# Fitting a minibinder to a dioxygenase subunit

A glycine, the one residue without a side chain, offers its bare backbone at this binding site, amid arginines, prolines and hydrophobic residues. It belongs to the target, a putative aromatic ring hydroxylating dioxygenase subunit beta from an unclassified Sphingobium.

Target sequence: MSAVSLLSPAERQAIEAECNRLVVAYAVLVDRRRYDEMVALFTEDCLFERPGVEAKGSEALRAFLDSRPATIATRHLCSHPFFERVGADEATAITYVTIFHGEGSDEGPNEVPGVAGLAEFHDVFRLTPNGWRIAHRVAKPTMIVRQ

Starting minibinder, 69 residues: MKIEVDKKITKEEAEELFDKIMKEFVTFEEAKELVKEALGVEDEKDVEILVFAISYSPESLASLVEIVD

Computed backbone of the complex, before any changes:
């Protein structure tokens, strides 16, 4: 099933690059409210978790996204993922995320009080017939910025 | 476009609600109960929208409900 020690360096690098693409795409797509494309980055049976939110499956994830108020603009700035395991059909990583949000438009510029906080994405990626996807994400706040 | 709620909430109360959700890593169902209790809101769709907003910040909640001094 998973033989991570058997991957060539080139195979590992290709997997990491594709998973990194998913992480960066998530940030841009969610911030721009391109929700159909954002959900497509996840497996159909995904699990998405953060404080106050649990979405089991892509249909539930889409429903959660539809609850996002139109008046709240966000920007997610993601680090390159730090990969803990890379196998032929599954990988895991931690990504640091700097978060800005505030009342305003998606087009901006918006006045915001500064960084809202930092979080970590703890991701499991899985290879599907249609390519790599995010199977499980826990978005865990790690720093809360007080204003 | 404010959501109608039965209870007036102060800025400090909104911050406490945010802290409870974020620092205790509550579930979605727990967050919905906290919002219903804090704001006196009954409509499930409104509750879900308010949970999303407060889980970002007290300021995000203030864009959707009236905050009192």
């Amino acid at each position: 099933m998973s033989a991570v020690s058997l991957l060539s360096p080139a195979e590992r690098q290709a997997i990491e690059a594709e998973c990194n693409r998913l992480v960066v795409a998530y940030a841009v797509l969610v911030d721009r409210r391109r929700y159909d494309e954002m959900v497509a980055l996840f497996t159909e049976d995904c699990l998405f978790e953060r404080p106050g939110v649990e979405a089991k499956g892509s249909e539930a994830l889409r429903a959660f996204l539809d609850s996002r108020p139109a008046t709240i603009a966000t920007r997610h700035l993601c680090s390159h993922p730090f990969f803990e395991r890379v196998g032929a059909d599954e990988a895991t990583a931690i990504t640091y995320v700097t978060i800005f949000h505030g009342e305003g438009s998606d087009e901006g510029p918006n006045e915001v009080p500064g960084v809202a906080g930092l979080a970590e994405f703890h991701d499991v990626f899985r290879l599907t017939p249609n390519g790599w996807r995010i199977a499980h994400r826990v978005a865990k706040p790690t720093m809360i910025v007080r204003q | 476009m404010k959501i109608e709620v039965d209870k007036k909430i102060t800025k400090e109360e909104a911050e406490e609600l945010f802290d409870k959700i974020m620092k205790e890593f509550v579930t979605f169902e727990e967050a919905k109960e906290l919002v219903k209790e804090a704001l006196g809101v009954e409509d499930e769709k409104d509750v879900e929208i308010l949970v999303f907003a407060i889980s970002y910040s007290p300021e995000s909640l203030a864009s959707l409900v009236e905050i009192v001094d």

All structures and binding changes here are computed predictions, not measurements. Each round mutates the parent sequence, meaning the best design so far.

## Round 1: tyrosine 56 to glutamate

Q: What is the expected effect of this mutation in the binder's third helix?

A: It is expected to enhance binding, and joins the parent sequence. Tyrosine hydrogen-bonds to target Arg68 and rests on Thr74 and His101. Glutamate only grazes these, but its negative charge may suit the nearby target Arg50 and Arg68.

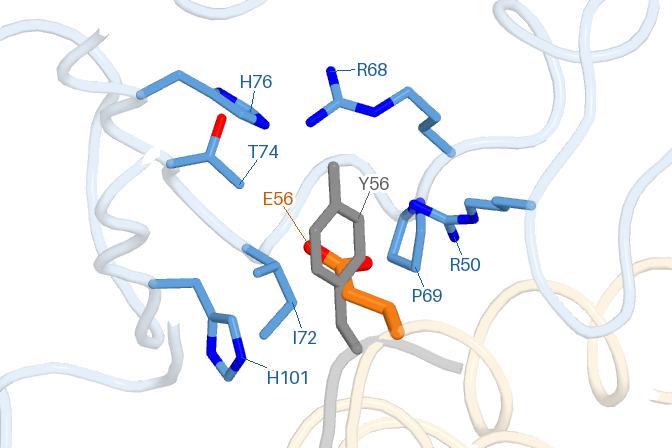
Tyrosine 56 (gray) to glutamate (orange), with target residues including Arg50, Arg68 and His101 in blue. Throughout, dashed lines are the polar contacts of just the one model drawn; a bond that most other predictions lack is treated as absent in the text.

## Round 2: phenylalanine 25 to leucine, phenylalanine 52 to histidine, serine 60 to asparagine

Q: What happens to affinity when these mutations enter together?

A: Predicted affinity holds about steady, so the parent sequence stays. The binder shifts: position 25 trades target Arg50, Pro51 and Val138 for Pro141, position 52 trades Phe64 and Ser67 for Val53, and Asn60 hydrogen-bonds to the target's Ser67 backbone. Gains and losses may cancel.

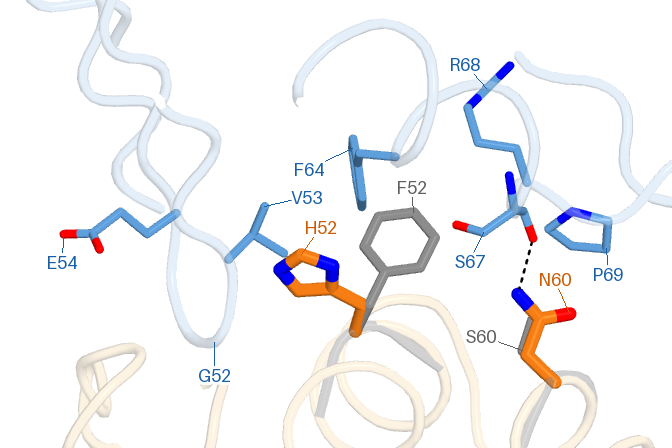
Phenylalanine 52 to histidine and serine 60 to asparagine near target Val53 and Ser67, with the old binder overlaid on the new pose.

## Round 3: phenylalanine 52 to asparagine

Q: Is a small polar residue here in helix 3 likely to make the binder stickier?

A: No, predicted binding is about unchanged, and the mutation is set aside. Asparagine still touches target Phe64 and Ser67, and a new hydrogen bond to Ser67 perhaps offsets the lost ring.

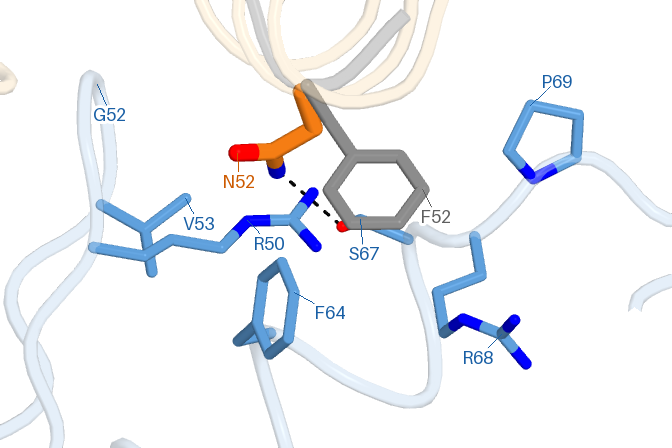
Phenylalanine 52 to asparagine, beside target Phe64 and Ser67.

## Round 4: serine 63 to lysine

Q: Is complex formation favoured or disfavoured by this helix 4 mutation?

A: Strongly disfavoured, in the prediction. Serine sits against target Ile72. With the long, charged lysine, the binder cannot be reliably placed, so contacts offer no explanation.

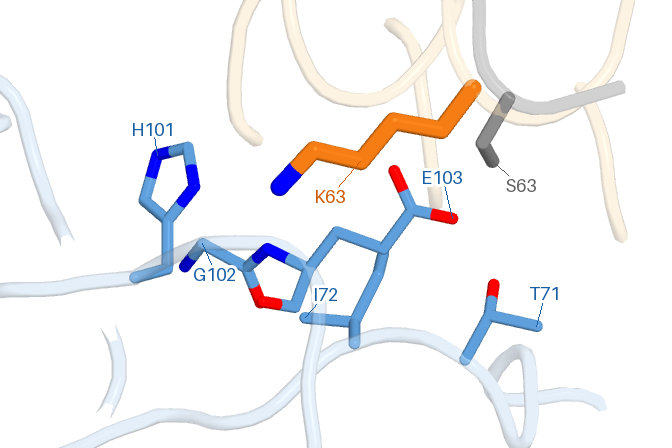
Serine 63 to lysine, near target Ile72 and Glu103.

## Round 5: glutamate 15 to leucine, valine 26 to isoleucine, phenylalanine 52 to tryptophan

Q: What is the call on this set: keep, cut or indifferent?

A: Cut; predicted binding worsens sharply, and no dependable pose emerges. In the parent sequence, Glu15 grazes target Arg146, Val26 bonds backbone to backbone with target Gly52, and Phe52 meets target Phe64 and Ser67. Added bulk may be responsible, but no mutation can be singled out.

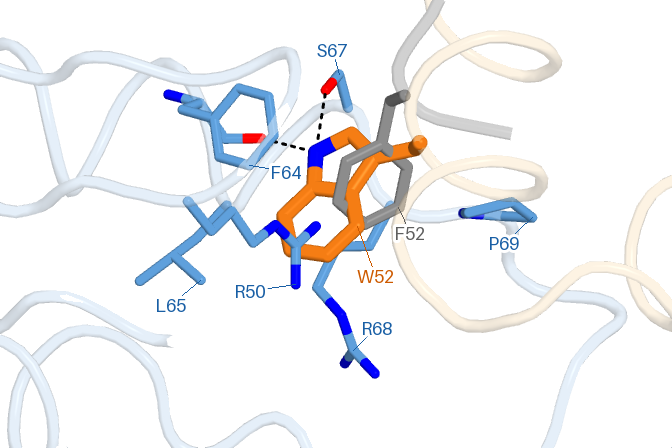
Phenylalanine 52 to tryptophan, with target Phe64, Ser67 and Arg68.

## Round 6: glutamate 15 to aspartate

Q: How should a shorter acid in helix 1 affect binding?

A: It is expected to have essentially no effect, and is not kept. Aspartate forms a salt bridge with target Arg146, which glutamate only brushes. Such a pair may gain little when it competes with water.

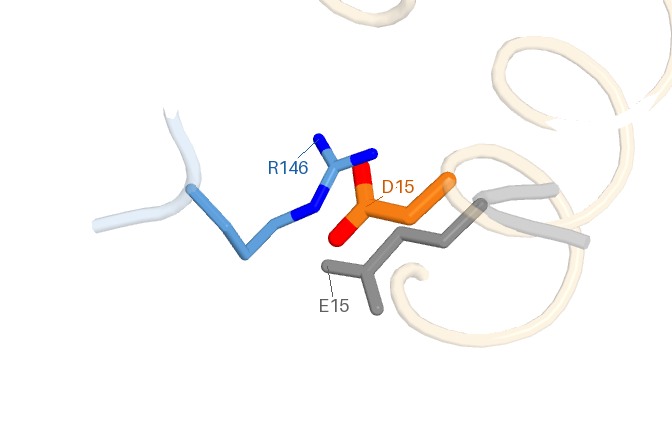
Glutamate 15 to aspartate, beside target Arg146.

## Round 7: alanine 31 to lysine

Q: What happens to affinity with lysine at this spot in helix 2?

A: Predicted affinity falls steeply. Alanine lies just within reach of target Gly52, and the variant has no trustworthy pose. There may be too little room for a long side chain.

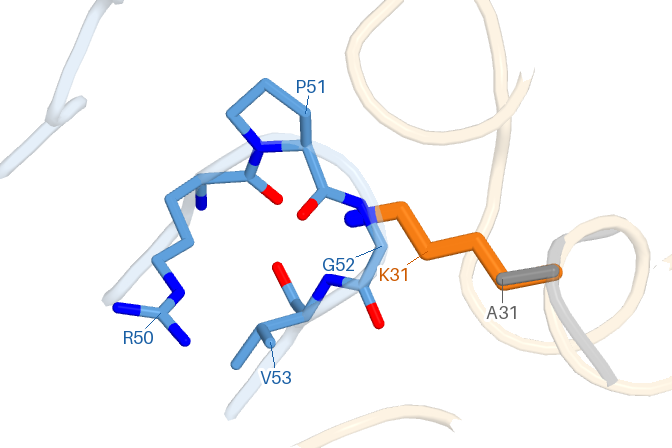
Alanine 31 to lysine, overlaid on the earlier pose near target Pro51 and Gly52.

## Round 8: methionine 22 to phenylalanine

Q: Is an aromatic ring here in helix 1 likely to make the binder stickier?

A: No, it is predicted to be far less sticky, with no reliable placement. Methionine nestles against target Pro51, Pro141 and Ile144, where a flexible chain may fit better than a rigid ring.

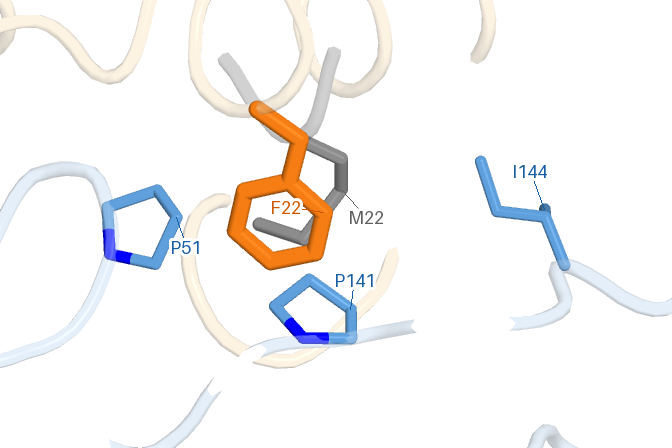
Methionine 22 to phenylalanine, among target Pro51, Pro141 and Ile144.

## Round 9: valine 51 to histidine

Q: Does this helix 3 mutation favour or disfavour the complex?

A: It heavily disfavours the modelled complex, leaving the pose uncertain. Valine skims target Gly52, and the larger, more polar histidine may be hard to accommodate there.

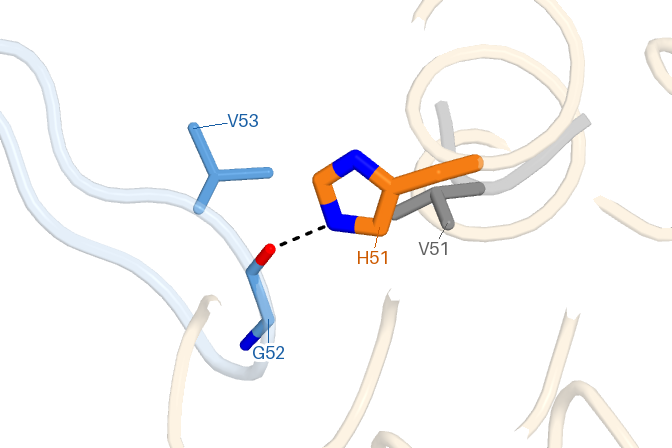
Valine 51 to histidine, near target Gly52 and Val53.

## Round 10: valine 26 to alanine, phenylalanine 28 to valine, phenylalanine 52 to asparagine

Q: Keep, cut or indifferent for these smaller side chains?

A: Keep; predicted binding improves greatly, and all three enter the parent sequence. Ala26 preserves the backbone bond to target Gly52, while position 28 moves from that glycine to target Val53 and Glu54. Binder Asn52 hydrogen-bonds to target Ser67 and, through its backbone, to Arg50. Binder Ser55 also bonds to Arg50, and binder Val51 settles on Gly52.

Less bulk may allow a closer fit. Asn52 alone is neutral in round 3, so the gain seems to need one or both companions.

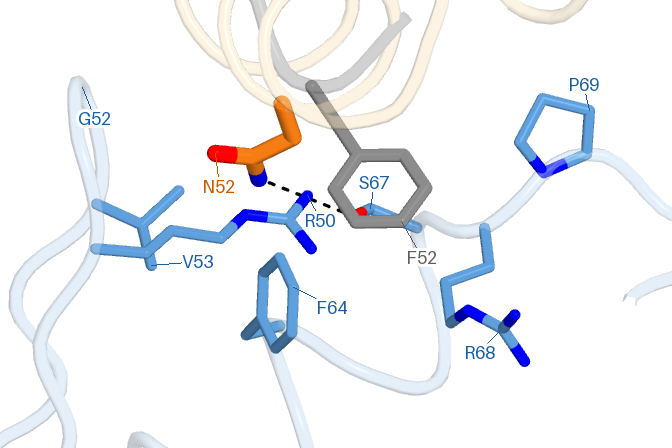
Phenylalanine 52 to asparagine, with target Arg50, Phe64 and Ser67.

## Round 11: serine 60 to arginine

Q: What effect is expected from arginine here in helix 4?

A: It is expected to diminish binding. Either residue touches target Pro69, but binder Val51 leaves target Gly52, and binder Asn52 loses target Phe64 and its backbone bond to Arg50. The long side chain may nudge helix 3 out of place.

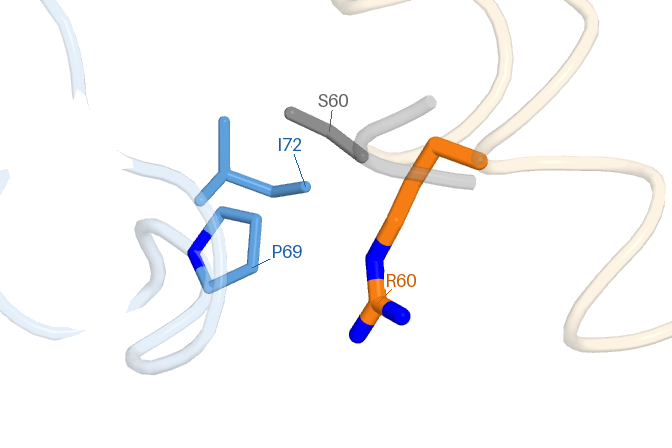
Serine 60 to arginine, near target Pro69 and Ile72.

## Round 12: glutamate 15 to phenylalanine

Q: What happens to affinity when this helix 1 acid becomes aromatic?

A: Predicted affinity rises, and Phe15 is carried forward. Glutamate has no lasting contact in the parent sequence, whereas the ring lies across target Ile144, Val145 and Arg146, probably burying nonpolar surface. Binder Glu16 takes over the Arg146 salt bridge from binder Asp19, and binder Glu56 gains one with target Arg50.

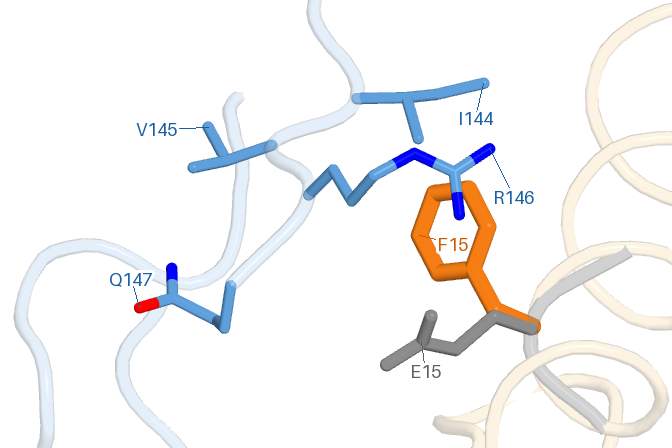
Glutamate 15 to phenylalanine, beside target Ile144, Val145 and Arg146.

## Round 13: valine 51 to histidine, serine 55 to asparagine, glutamate 56 to serine

Q: Is this reworked helix 3 likely to be stickier?

A: No, the binder is modelled as far less sticky. His51 and Asn55 hydrogen-bond to target Gly52 and Arg50 respectively, but Ser56 forfeits the salt bridges to target Arg50 and Arg68. Binder Phe15 also loses its packing. The missing charge may matter, though His51 is harmful alone in round 9.

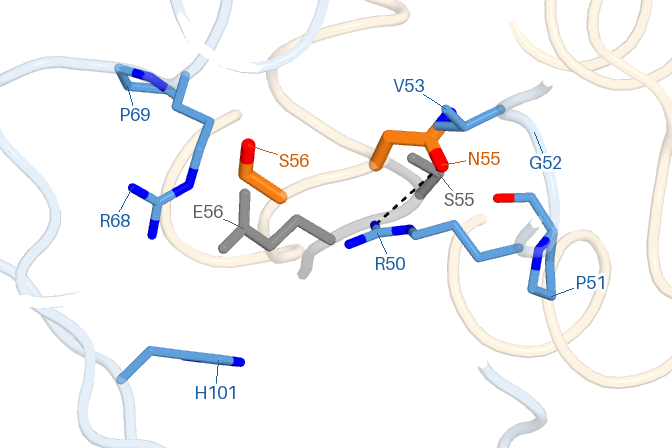
Serine 55 to asparagine and glutamate 56 to serine, with target Arg50, Gly52 and Arg68.

## Round 14: alanine 26 to leucine

Q: Is complex formation favoured or disfavoured by leucine in this binder loop?

A: Disfavoured, as computed. The backbone bond to target Gly52 survives, but binder Val51 loses that glycine, Asn52 its bond to target Arg50, and Phe15 its contact with target Val145. A small residue here probably lets the rest sit closer.

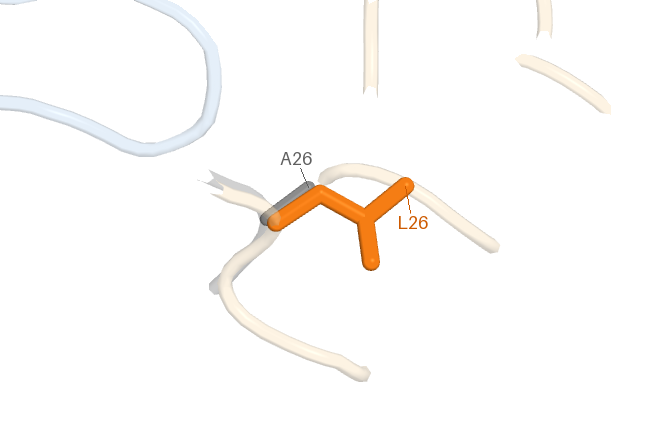
Alanine 26 to leucine, with no target residue near enough to draw.

## Round 15: valine 28 to leucine, glutamate 56 to aspartate, serine 57 to threonine

Q: Keep, cut or indifferent for these conservative swaps?

A: Cut; predicted binding is much worse. Asp56 retains the salt bridges and Thr57 still meets target His101, but Leu28 lets go of target Val53 and Glu54. Binder Asn52 and Ser55 lose their hydrogen bonds to target Arg50. Similar chemistry apparently cannot replace fit, whichever mutation is responsible.

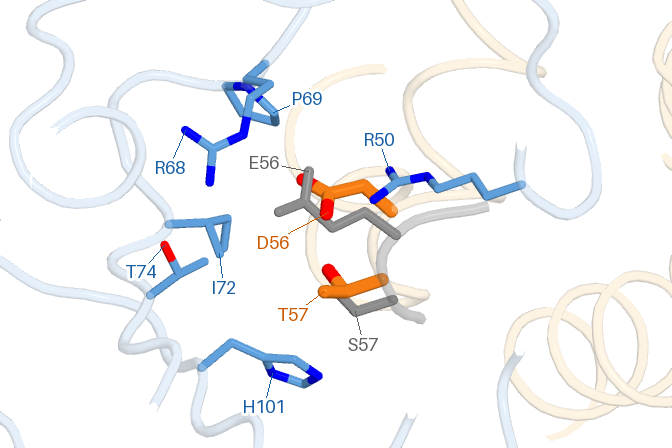
Glutamate 56 to aspartate and serine 57 to threonine, near target Arg50, Arg68 and His101.

## Round 16: lysine 23 to glutamate, phenylalanine 25 to tyrosine, valine 28 to glycine

Q: What is the expected effect of this combination?

A: It is expected to diminish binding greatly. Glu23 leaves target Ile144, Tyr25 keeps only target Pro51 from a broad patch, and Gly28 gives up valine's packing on target Val53 and Glu54. Lost nonpolar contact is a plausible cause, with each mutation's share unknown.

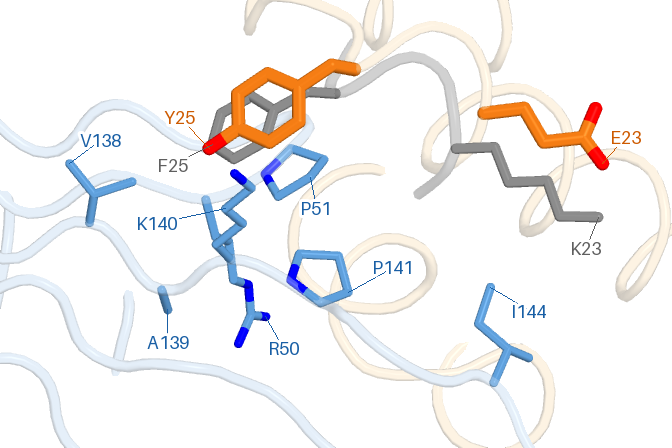
Phenylalanine 25 to tyrosine and lysine 23 to glutamate, with target Pro51, Pro141 and Ile144.

## Round 17: serine 63 to lysine

Q: What happens to affinity when this mutation meets the current parent sequence?

A: Predicted affinity falls. Lysine trades target Ile72 for a salt bridge with Glu103, while binder Phe15, Val51 and Asn52 lose the same contacts as in round 14. The new bridge seems not to repay that disturbance.

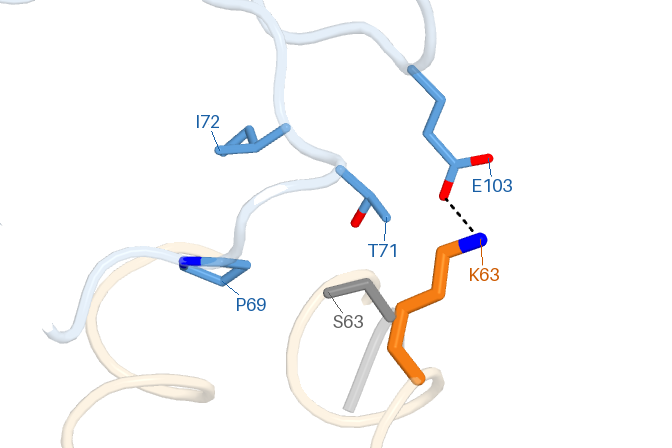
Serine 63 to lysine, with target Pro69, Ile72 and Glu103.

## Round 18: lysine 23 to arginine

Q: Is a different positive residue in helix 1 likely to add stickiness?

A: No, modelled binding is about the same, and lysine stays. Both residues lean on target Ile144, presumably through their similar hydrocarbon stems.

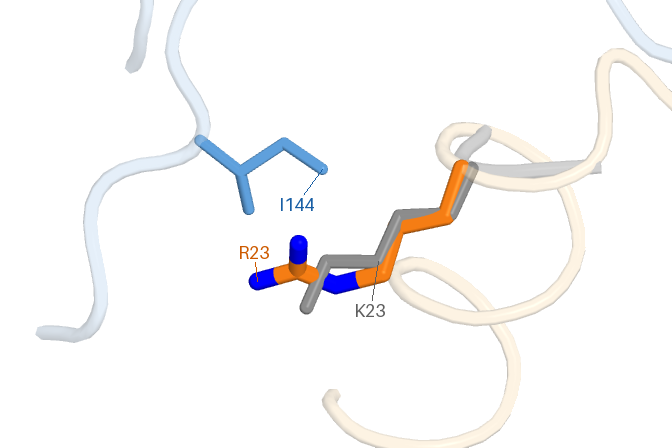
Lysine 23 to arginine, beside target Ile144.

## Round 19: methionine 22 to phenylalanine, alanine 26 to methionine, threonine 27 to asparagine

Q: Do these mutations favour or disfavour complex formation?

A: They are predicted to disfavour it strongly. Each position keeps its partners, yet binder Phe15 loses target Val145, Glu16 loses target Arg146, and Lys23 loses target Ile144. Bulk at 22 or 26 may displace helix 1, in keeping with the setbacks of rounds 8 and 14.

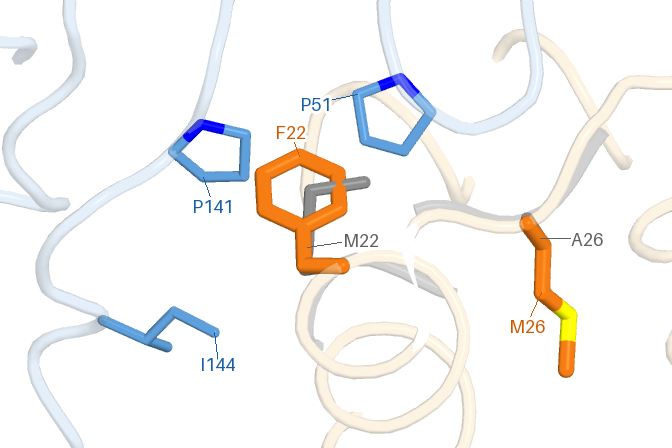
Methionine 22 to phenylalanine and alanine 26 to methionine, with target Pro51, Pro141 and Ile144.

## The resulting design

The best design comes from round 12 and is predicted to bind far better than the start, with a confidently modelled interface. Its new residues are Phe15, Ala26, Val28, Asn52 and Glu56.

Final sequence: MKIEVDKKITKEEAFELFDKIMKEFATVEEAKELVKEALGVEDEKDVEILVNAISESPESLASLVEIVD

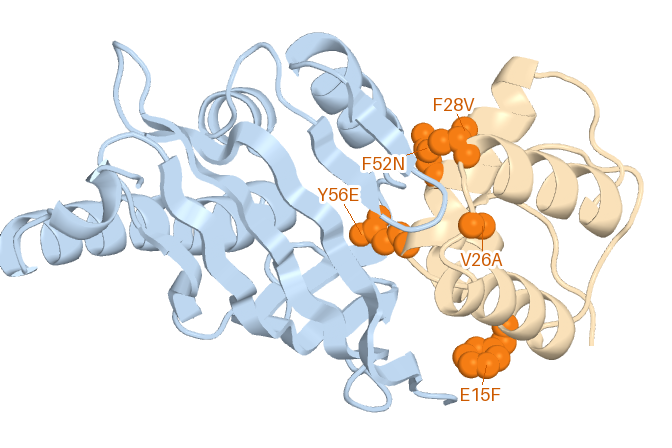
The final complex, with the target pale blue, the binder pale orange and the changed side chains as orange spheres.

## What this target wants

The predictions favour nonpolar packing from helix 1 and the following loop: an aromatic ring at binder position 15 over target Ile144 to Arg146, flexible Met22 against target Pro51, Pro141 and Ile144, and Phe25 spanning target Arg50, Pro51, Val138, Lys140 and Pro141. Lysine and arginine serve equally at 23.

Around target Gly52, they favour a backbone hydrogen bond from position 26 and compact binder residues: Ala26, Val28, Ala31 and Val51. Helix 3 does best with polar groups, with Asn52 and Ser55 hydrogen-bonding to target Arg50, and Glu56 pairing with target Arg50 and Arg68.

The predictions discourage a ring at binder position 22, extra bulk at 26, 31 or 51, and long positive side chains in place of Ser60 or Ser63. A new salt bridge is no guarantee of better predicted binding, especially when contacts elsewhere loosen.